# Nanobody variants against a site-specific integrase

The binder, a 121-residue nanobody, covers a loop and the neighboring helices of a site-specific integrase from Pseudomonadota. Leucine, proline and aromatic side chains form a hydrophobic patch on this surface, bordered by polar and charged groups.

Target sequence, possibly a single domain: MGSVDQYLKAAERENTLLSYASAVRHFEEEWKGLLPASSDAVARYLADYAATLSGSTLRHRLAALSRWHVDQGFTDPTKSPTIRQLLKGIRSVHNAPEKKARPLELDVLERVDAW

Starting binder: QVQLVESGGGMVQPGGSLRLSCAASGFTFSKYDMPWVRRAPGKGPEWVSTIRTKGGRTDYADSVKGRFTISRDNAKNTLYLQMNSLKPEDTALYYCARFEPSGLFGGRRHWGQGTQVTVSS

Backbone model:
Amino acid sequence: MGSVDQYLKAAERENTLLSYASAVRHFEEEWKGLLPASSDAVARYLADYAATLSGSTLRHRLAALSRWHVDQGFTDPTKSPTIRQLLKGIRSVHNAPEKKARPLELDVLERVDAW
Amino acid sequence: QVQLVESGGGMVQPGGSLRLSCAASGFTFSKYDMPWVRRAPGKGPEWVSTIRTKGGRTDYADSVKGRFTISRDNAKNTLYLQMNSLKPEDTALYYCARFEPSGLFGGRRHWGQGTQVTVSS
Repeated sequence: MGSVDQYLKAAERENTLLSYASAVRHFEEEWKGLLPASSDAVARYLADYAATLSGSTLRHRLAALSRWHVDQGFTDPTKSPTIRQLLKGIRSVHNAPEKKARPLELDVLERVDAW
Repeated sequence: QVQLVESGGGMVQPGGSLRLSCAASGFTFSKYDMPWVRRAPGKGPEWVSTIRTKGGRTDYADSVKGRFTISRDNAKNTLYLQMNSLKPEDTALYYCARFEPSGLFGGRRHWGQGTQVTVSS
């Protein structure tokens, strides 16, 4: 019963690692961040993308940087109070979940019969 | 073969200075950001400082800011760490390293043998 699930879970783990590797490359190669990183560097990185990336994407990038540092045995630069407060501020200004108004149910209105 | 050889360590009194060197060979040194890392007895590795490939950008751990200066000479394939105002807490084996990003490309890491720095009266 778990044979298919085992292979599907292995594929999901590999995809996560690929996604983390891509996030770390973005920090290092696109943003030109230095690794290992200081908390200040991580904060500047997040701030530079706060207006253009979703909160979930920013948290994913943090998780990738965190994993990279912890896997090496380094102190995790993403766990500082400054990073936590920065994320709260970004969420307040840019990434607050947008509650869309419930769509007008035109299909229902157009089909309103004796129900 | 990638080789990293550190030198310049030694014993020094608190408040003293040392300059560490890391001679690199077997790779294109100028293409890599280079960190210094230290390991105190019984502790895991502690990042100290990193320098950009061309030397224009640096970063430091809070514990060494203002006291340590990282530099490089790409013509000589050499990385440096100037350590001033040394404290007993700086006692450690100091390594230079070459890191790769983690993931499917592998986090291949190359370390030197390290050079011992001992700060005591």

All structures and outcomes described here are computed predictions, and none comes from an experiment. Numbering is sequential along each chain and follows no antibody scheme. Target residues are marked as such, and all others belong to the binder. Each variant is built on and compared with the baseline, the best design up to that point.

## 1. R109D

R109 in CDR3 lies against target Q72 and hydrogen-bonds to it. By prediction, R109D likely favors complex formation, and it enters the baseline. The shorter aspartate only grazes target Q72, while R57 gains contact with target L34. The original hydrogen bond appears dispensable, though the contacts do not clearly explain the gain.

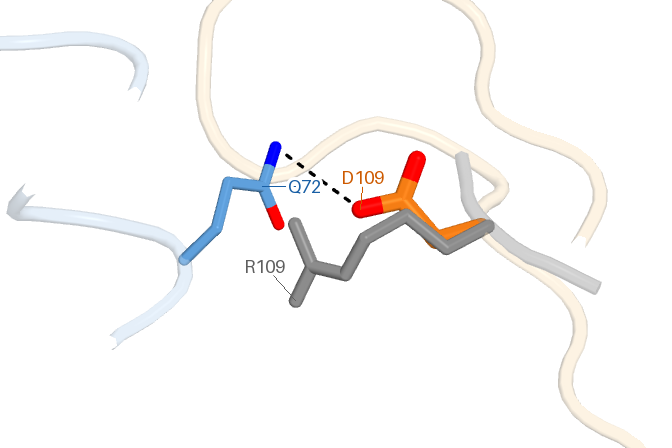
R109D beside target Q72, with the old side chain gray, the new one orange and target residues blue. Each close-up shows one of several predicted models, with close polar atoms joined by dashes; some don't hold up in repeat predictions, and the text doesn't count them.

## 2. D59H/S102W

D59 in CDR2 hydrogen-bonds to target S38, and S102 in CDR3 rests on target R25. If D59H/S102W is introduced, binding is predicted to weaken sharply, so the baseline stands. The variant has no reliable placement on the target. Losing the carboxylate or adding a bulky indole could be responsible, and the pair does not separate the two.

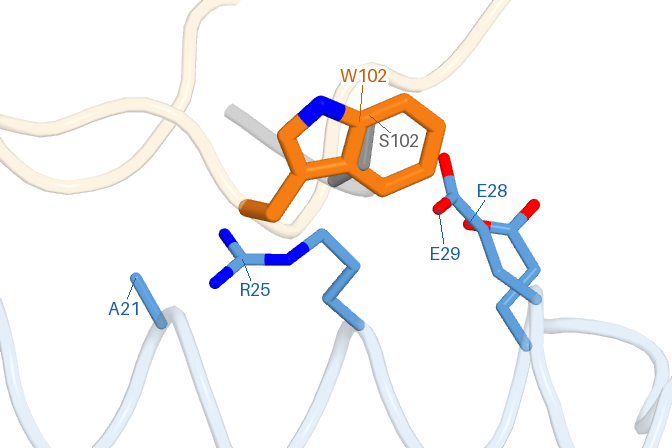
S102W with target A21, R25, E28 and E29.

## 3. D33P

D33 in CDR1 touches target L34 and sits near the like charge of target E28. Status of D33P: predicted affinity greatly diminished versus the baseline, which is kept. No dependable binding arrangement emerges. Proline removes the charge repulsion, but it also restricts the backbone and offers no polar side chain, which may cost much more.

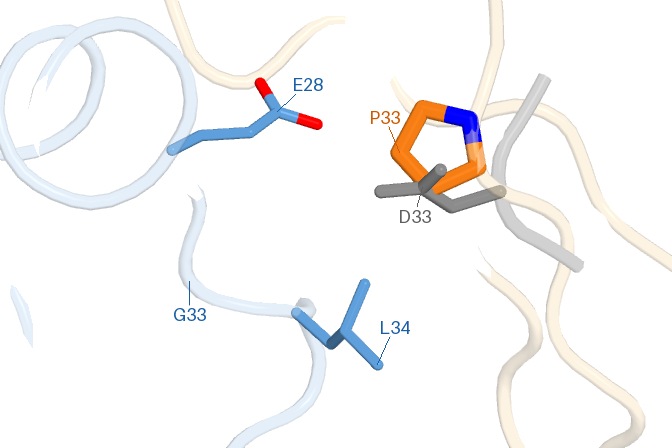
D33P with target E28, G33 and L34.

## 4. F105L

F105 in CDR3 lies against target Y20, A21 and W68. In the model, F105L likely leaves complex formation unaffected, and it is not adopted. Leucine makes no consistent target contact, and D33 is no longer close to target E28. Either the aromatic packing contributes little, or reduced repulsion offsets its loss.

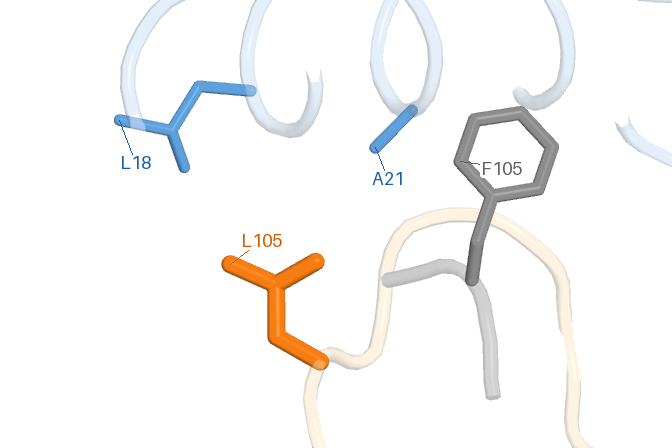
F105L near target L18 and A21, with the old binder laid onto the new pose.

## 5. D59T

This substitution changes only D59, the hydrogen-bond partner of target S38. If D59T is introduced, binding is expected to weaken greatly, and aspartate stays. The complex can no longer be modelled with confidence. Threonine's shorter, neutral side chain probably cannot replace the carboxylate, whose loss may also account for variant 2.

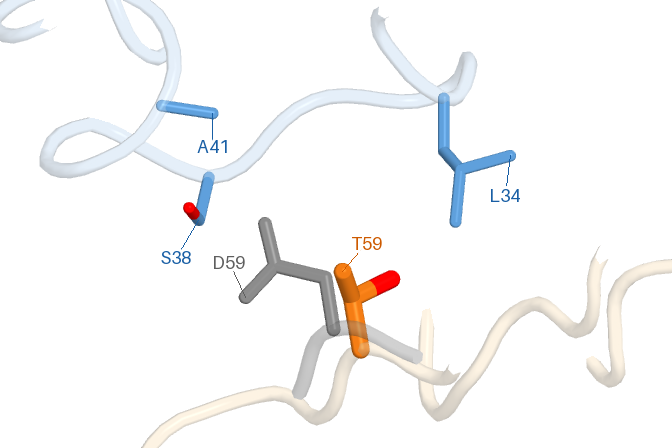
D59T with target L34, S38 and A41.

## 6. P101H

P101 in CDR3 makes only glancing contact with target E28. Status of P101H: predicted affinity retained from the baseline, which keeps proline. Histidine both touches target E28 and hydrogen-bonds to it. The new bond may merely repay the cost of shedding water and giving up proline's rigidity.

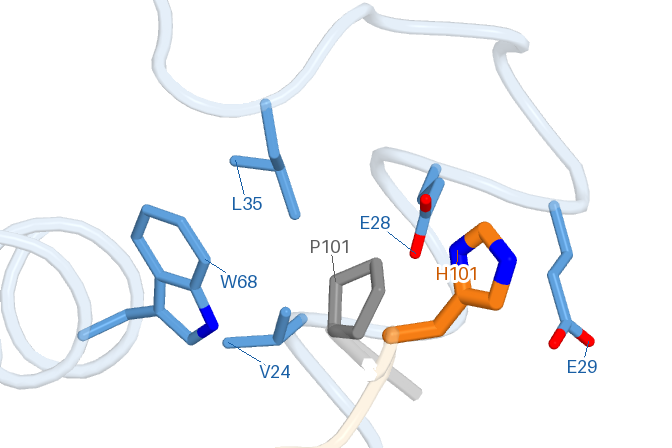
P101H with target V24, E28, E29, L35 and W68.

## 7. R52Y

R52 in CDR2 hydrogen-bonds to the backbone of target K32 and lies along target K32 and L34. By prediction, R52Y likely disfavors complex formation strongly, and it is dropped. The binder's position becomes uncertain. A rigid, largely hydrophobic ring may fit poorly beside the exposed backbone of this target loop.

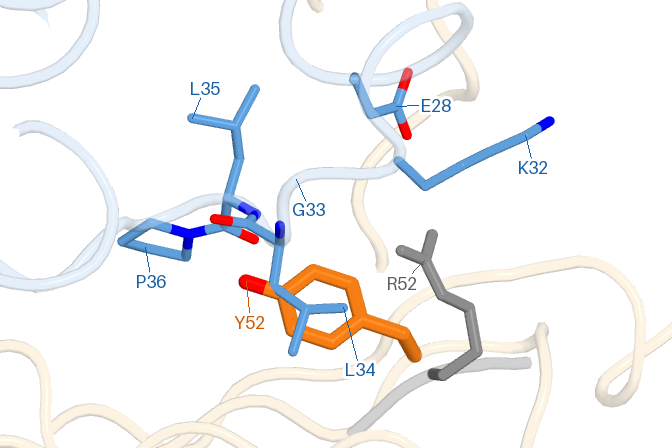
R52Y near target K32, G33 and L34, with the variant laid onto the earlier design's pose.

## 8. S102D

The small, neutral S102 sits against target R25. If S102D is introduced, binding is predicted to weaken, so serine remains. Aspartate nevertheless forms a salt bridge with target R25 and touches target A21. The E100 backbone gains a hydrogen bond to target W68, while R57 loses contact with target L34. Nearby target E28 and E29 may make an acid costly here despite the salt bridge.

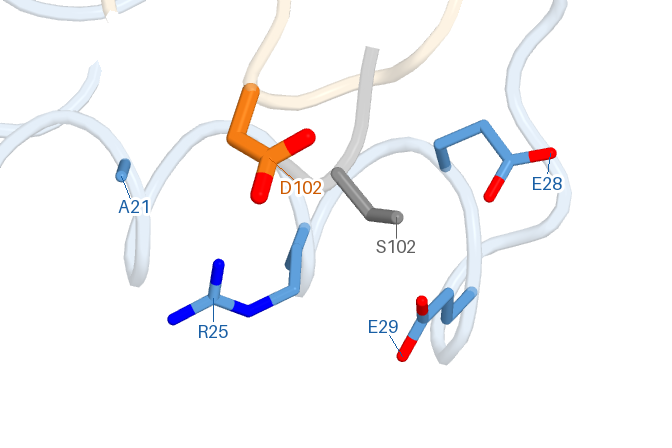
S102D with target A21, R25, E28 and E29.

## 9. T58I

T58 in CDR2 only brushes target L34. Status of T58I: computed affinity diminished versus the baseline, which is unchanged. Isoleucine also hardly reaches target L34. Its neighbor D59 now touches that leucine and loses the hydrogen bond to target S38, while F105 gains contact with target L17. The penalty is plausibly indirect, arising from the disturbance of D59.

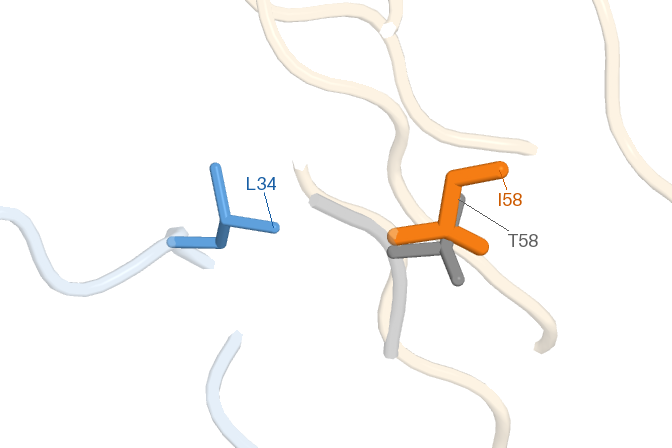
T58I beside target L34.

## 10. R52L

Leucine replaces the arginine that contacts target K32 and L34 and bonds to the former's backbone. In the model, R52L likely disfavors complex formation by a wide margin, and it is set aside. No trustworthy pose results. Together with R52Y, this suggests that a hydrophobic side chain suits position 52 poorly, even with target L34 close by.

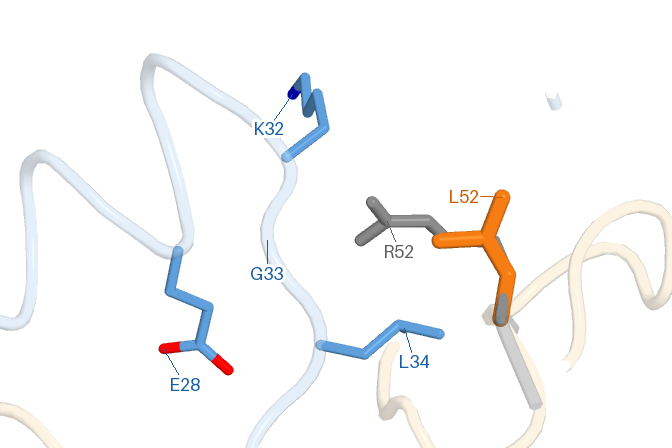
R52L with target E28, K32, G33 and L34.

## 11. F99W

F99 in CDR3 nestles against target P36, W68 and F74. If F99W is introduced, binding is expected to stay about the same, and phenylalanine is kept. Tryptophan holds target P36 and F74 but loses target W68. Elsewhere, D59 bonds to the backbone of target S38, the G103 backbone bonds to target W68, and L104 meets target L17. These small rearrangements seem to cancel out.

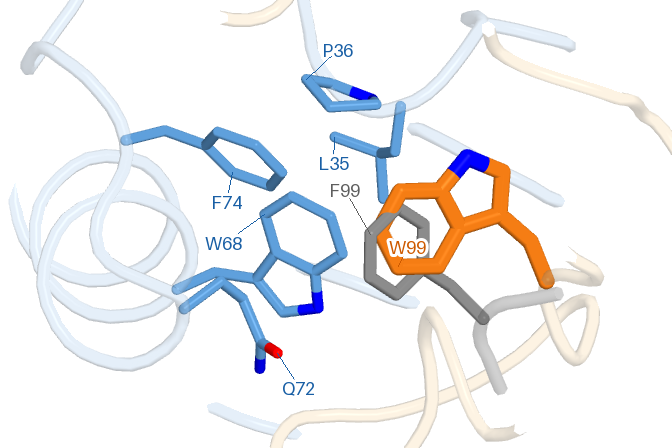
F99W with target L35, P36, W68, Q72 and F74.

## 12. D33V

Valine replaces D33, which rests on target L34 near the acidic target E28. Status of D33V: predicted affinity far below the baseline, so it is not retained. The model finds no convincing placement. As with proline, removing the charge is not enough, which suggests that this site needs a polar group.

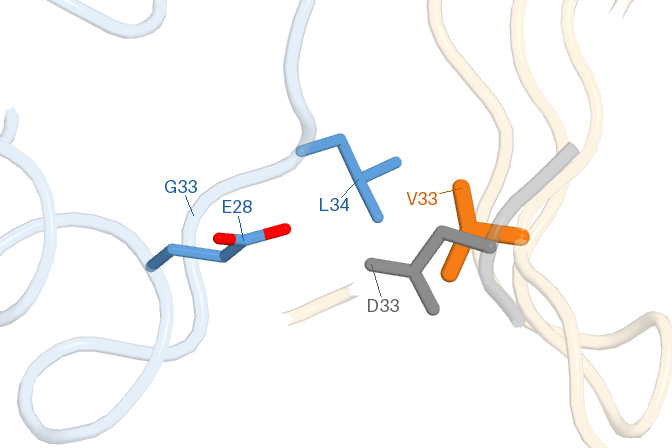
D33V with target E28, G33 and L34.

## 13. T50W/F105M

T50 in CDR2 contacts target L34, and F105 contacts target Y20, A21 and W68. By prediction, T50W/F105M likely disfavors complex formation severely, and neither substitution is kept. The bound arrangement is unresolved. Since position 105 tolerates leucine, crowding by tryptophan at 50 is a reasonable suspicion, but neither change is tested alone.

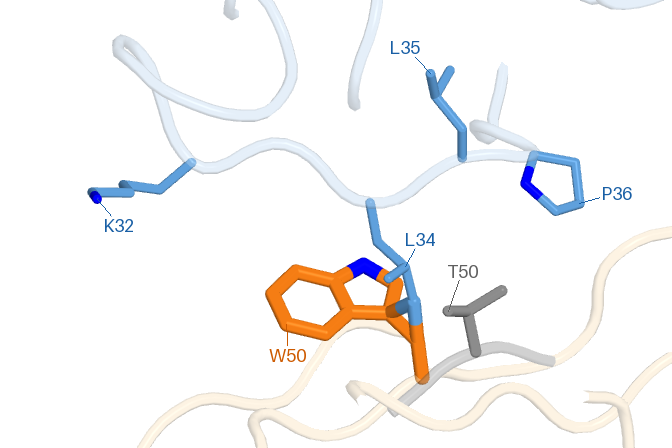
T50W with target K32, L34, L35 and P36.

## 14. R52E/F105D

Acids replace both R52, on target K32 and L34, and F105, on target Y20, A21 and W68. If R52E/F105D is introduced, binding is predicted to improve, and both substitutions join the baseline. E52 scarcely reaches target L34, D105 has no persistent contact, and R57 now lies against target K32.

The R52 hydrogen bond is evidently not essential. Unlike tyrosine or leucine, glutamate keeps the site strongly polar, and it may balance the positive charges of R57 and target K32. This pair alone cannot assign the credit.

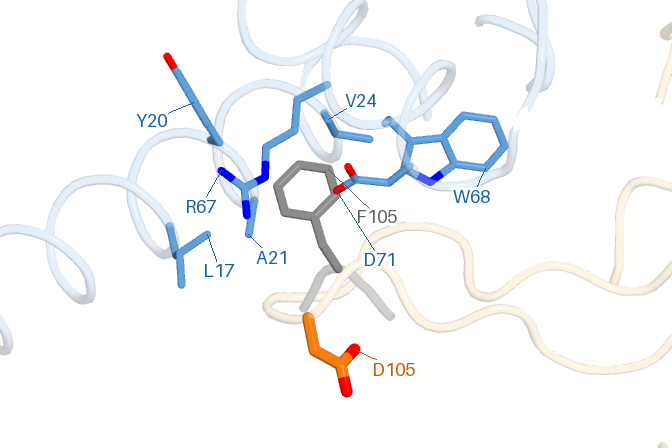
F105D with target L17, Y20, A21, R67 and W68.

## 15. D33R

D33 still touches target L34 close to target E28, and arginine reverses its charge. Status of D33R: modelled affinity diminished versus the baseline, which stands. Arginine forms a salt bridge with target E28 and touches target L35, and S102 gains a hydrogen bond to target E28. However, P45 loses target F74 and F99 loses target P36. Accommodating the long side chain may loosen more valuable hydrophobic packing.

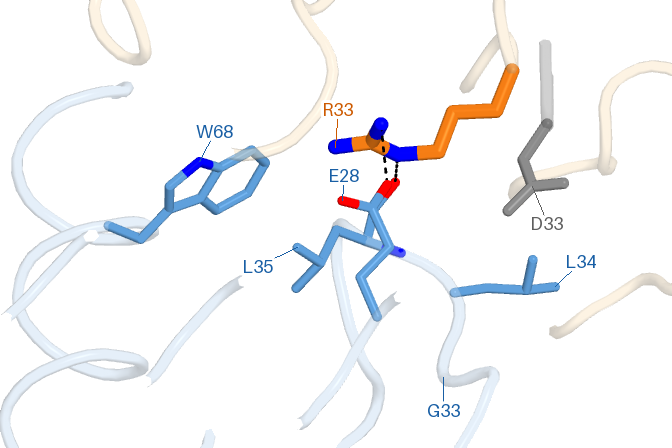
D33R with target E28, G33, L34, L35 and W68.

## 16. D105F

D105 has no regular partner on the target, and this substitution restores the starting phenylalanine. In the model, D105F likely leaves complex formation unaffected, so aspartate stays. The ring finds no lasting contact either. Because this variant keeps E52 and matches the baseline, R52E probably supplies most of the gain in variant 14.

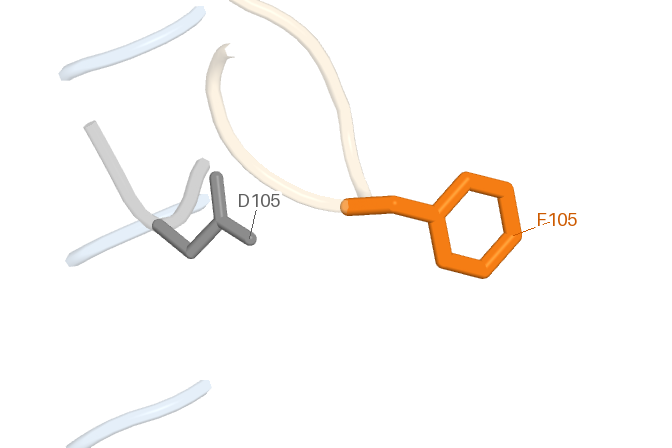
D105F with the old binder laid onto the new pose and no target residue close enough to draw.

## 17. D33Q

A longer, neutral amide replaces D33 beside target L34 and E28. If D33Q is introduced, binding is expected to improve, and the variant becomes the baseline. Glutamine keeps the contact with target L34 and hydrogen-bonds to the backbone of target G33 and L35, while P101 gains contact with target L35. It probably relieves the repulsion while offering bonds that proline and valine cannot make, without arginine's bulk.

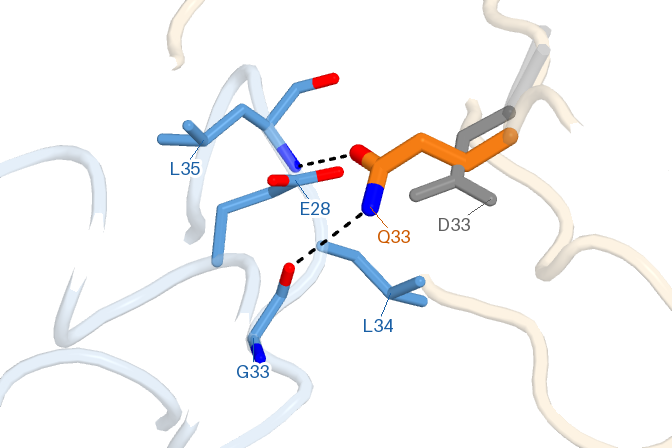
D33Q with target E28, G33, L34 and L35.

## 18. R57Y/F99W

R57 in CDR2 lies on target K32 and bonds to its backbone, while F99 contacts target P36, W68, Q72 and F74. Status of R57Y/F99W: predicted affinity diminished versus the baseline, and the pair is dropped. Y57 preserves arginine's contacts and adds target L34. W99 loses target Q72, which gains a hydrogen bond from the G106 backbone. F99W is neutral in variant 11, so suspicion leans toward R57Y, although the baseline has since changed.

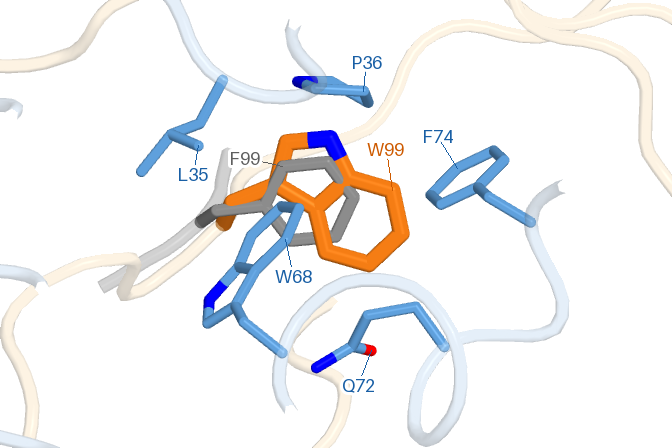
F99W with target L35, P36, W68, Q72 and F74.

## 19. D105F

D105, still without a stable target contact, reverts to phenylalanine, now alongside Q33. By prediction, D105F likely disfavors complex formation here, and it is not adopted. The ring lies against target L17, Y20, R67 and W68, while F99 loses target Q72. Seating it may shift CDR3 unfavorably, and the contrast with variant 16 suggests that its effect depends on the rest of the binder.

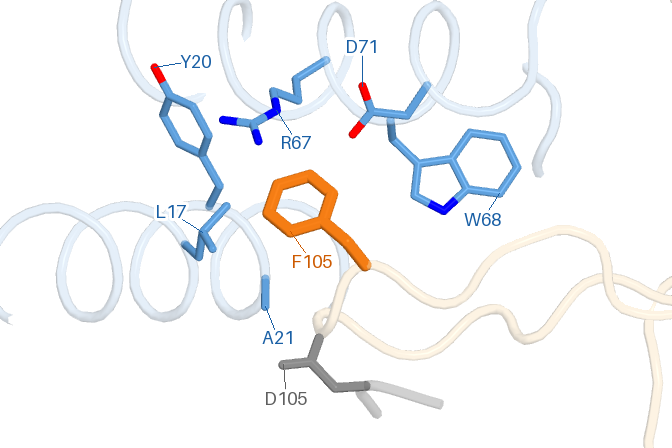
D105F near target L17, Y20, R67 and W68, with the old binder laid onto the new pose.

## What the target wants from a binder

The best design is variant 17, which carries D33Q/R52E/F105D/R109D. It is predicted to bind far better than the start, with a confidently modelled interface.

Final binder: QVQLVESGGGMVQPGGSLRLSCAASGFTFSKYQMPWVRRAPGKGPEWVSTIETKGGRTDYADSVKGRFTISRDNAKNTLYLQMNSLKPEDTALYYCARFEPSGLDGGRDHWGQGTQVTVSS

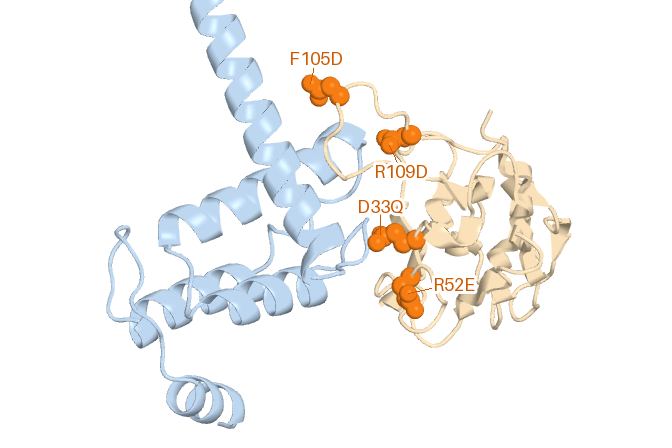
The final complex, with the target pale blue, the binder pale orange and side chains that differ from the start as orange spheres.

The predictions favor a hydrophobic center in which P35, F99 and framework residues V37, P45 and W47 together cover target P36 and F74. Of these, only position 99 is varied, and tryptophan there offers no advantage over phenylalanine. T50 rests on target L34, P101 on target E28 and L35, and S102 on target R25.

Around that center, the predictions favor well-matched polar groups: glutamine at 33 for the backbone of target G33 and L35, aspartate at 59 for target S38, and glutamate at 52 alongside R57, which holds target K32. Aspartate is also preferred at 109 and, alongside Q33, at 105, although neither makes appreciable contact.

They argue against proline, valine or arginine at 33, leucine or tyrosine at 52, an acid at 102, and replacing or displacing D59. Tryptophan at 50 or 102 and tyrosine at 57 are suspect, though seen only in pairs. Added contacts alone are a poor guide, since both variants that create a salt bridge lose packing elsewhere and are predicted to bind more weakly.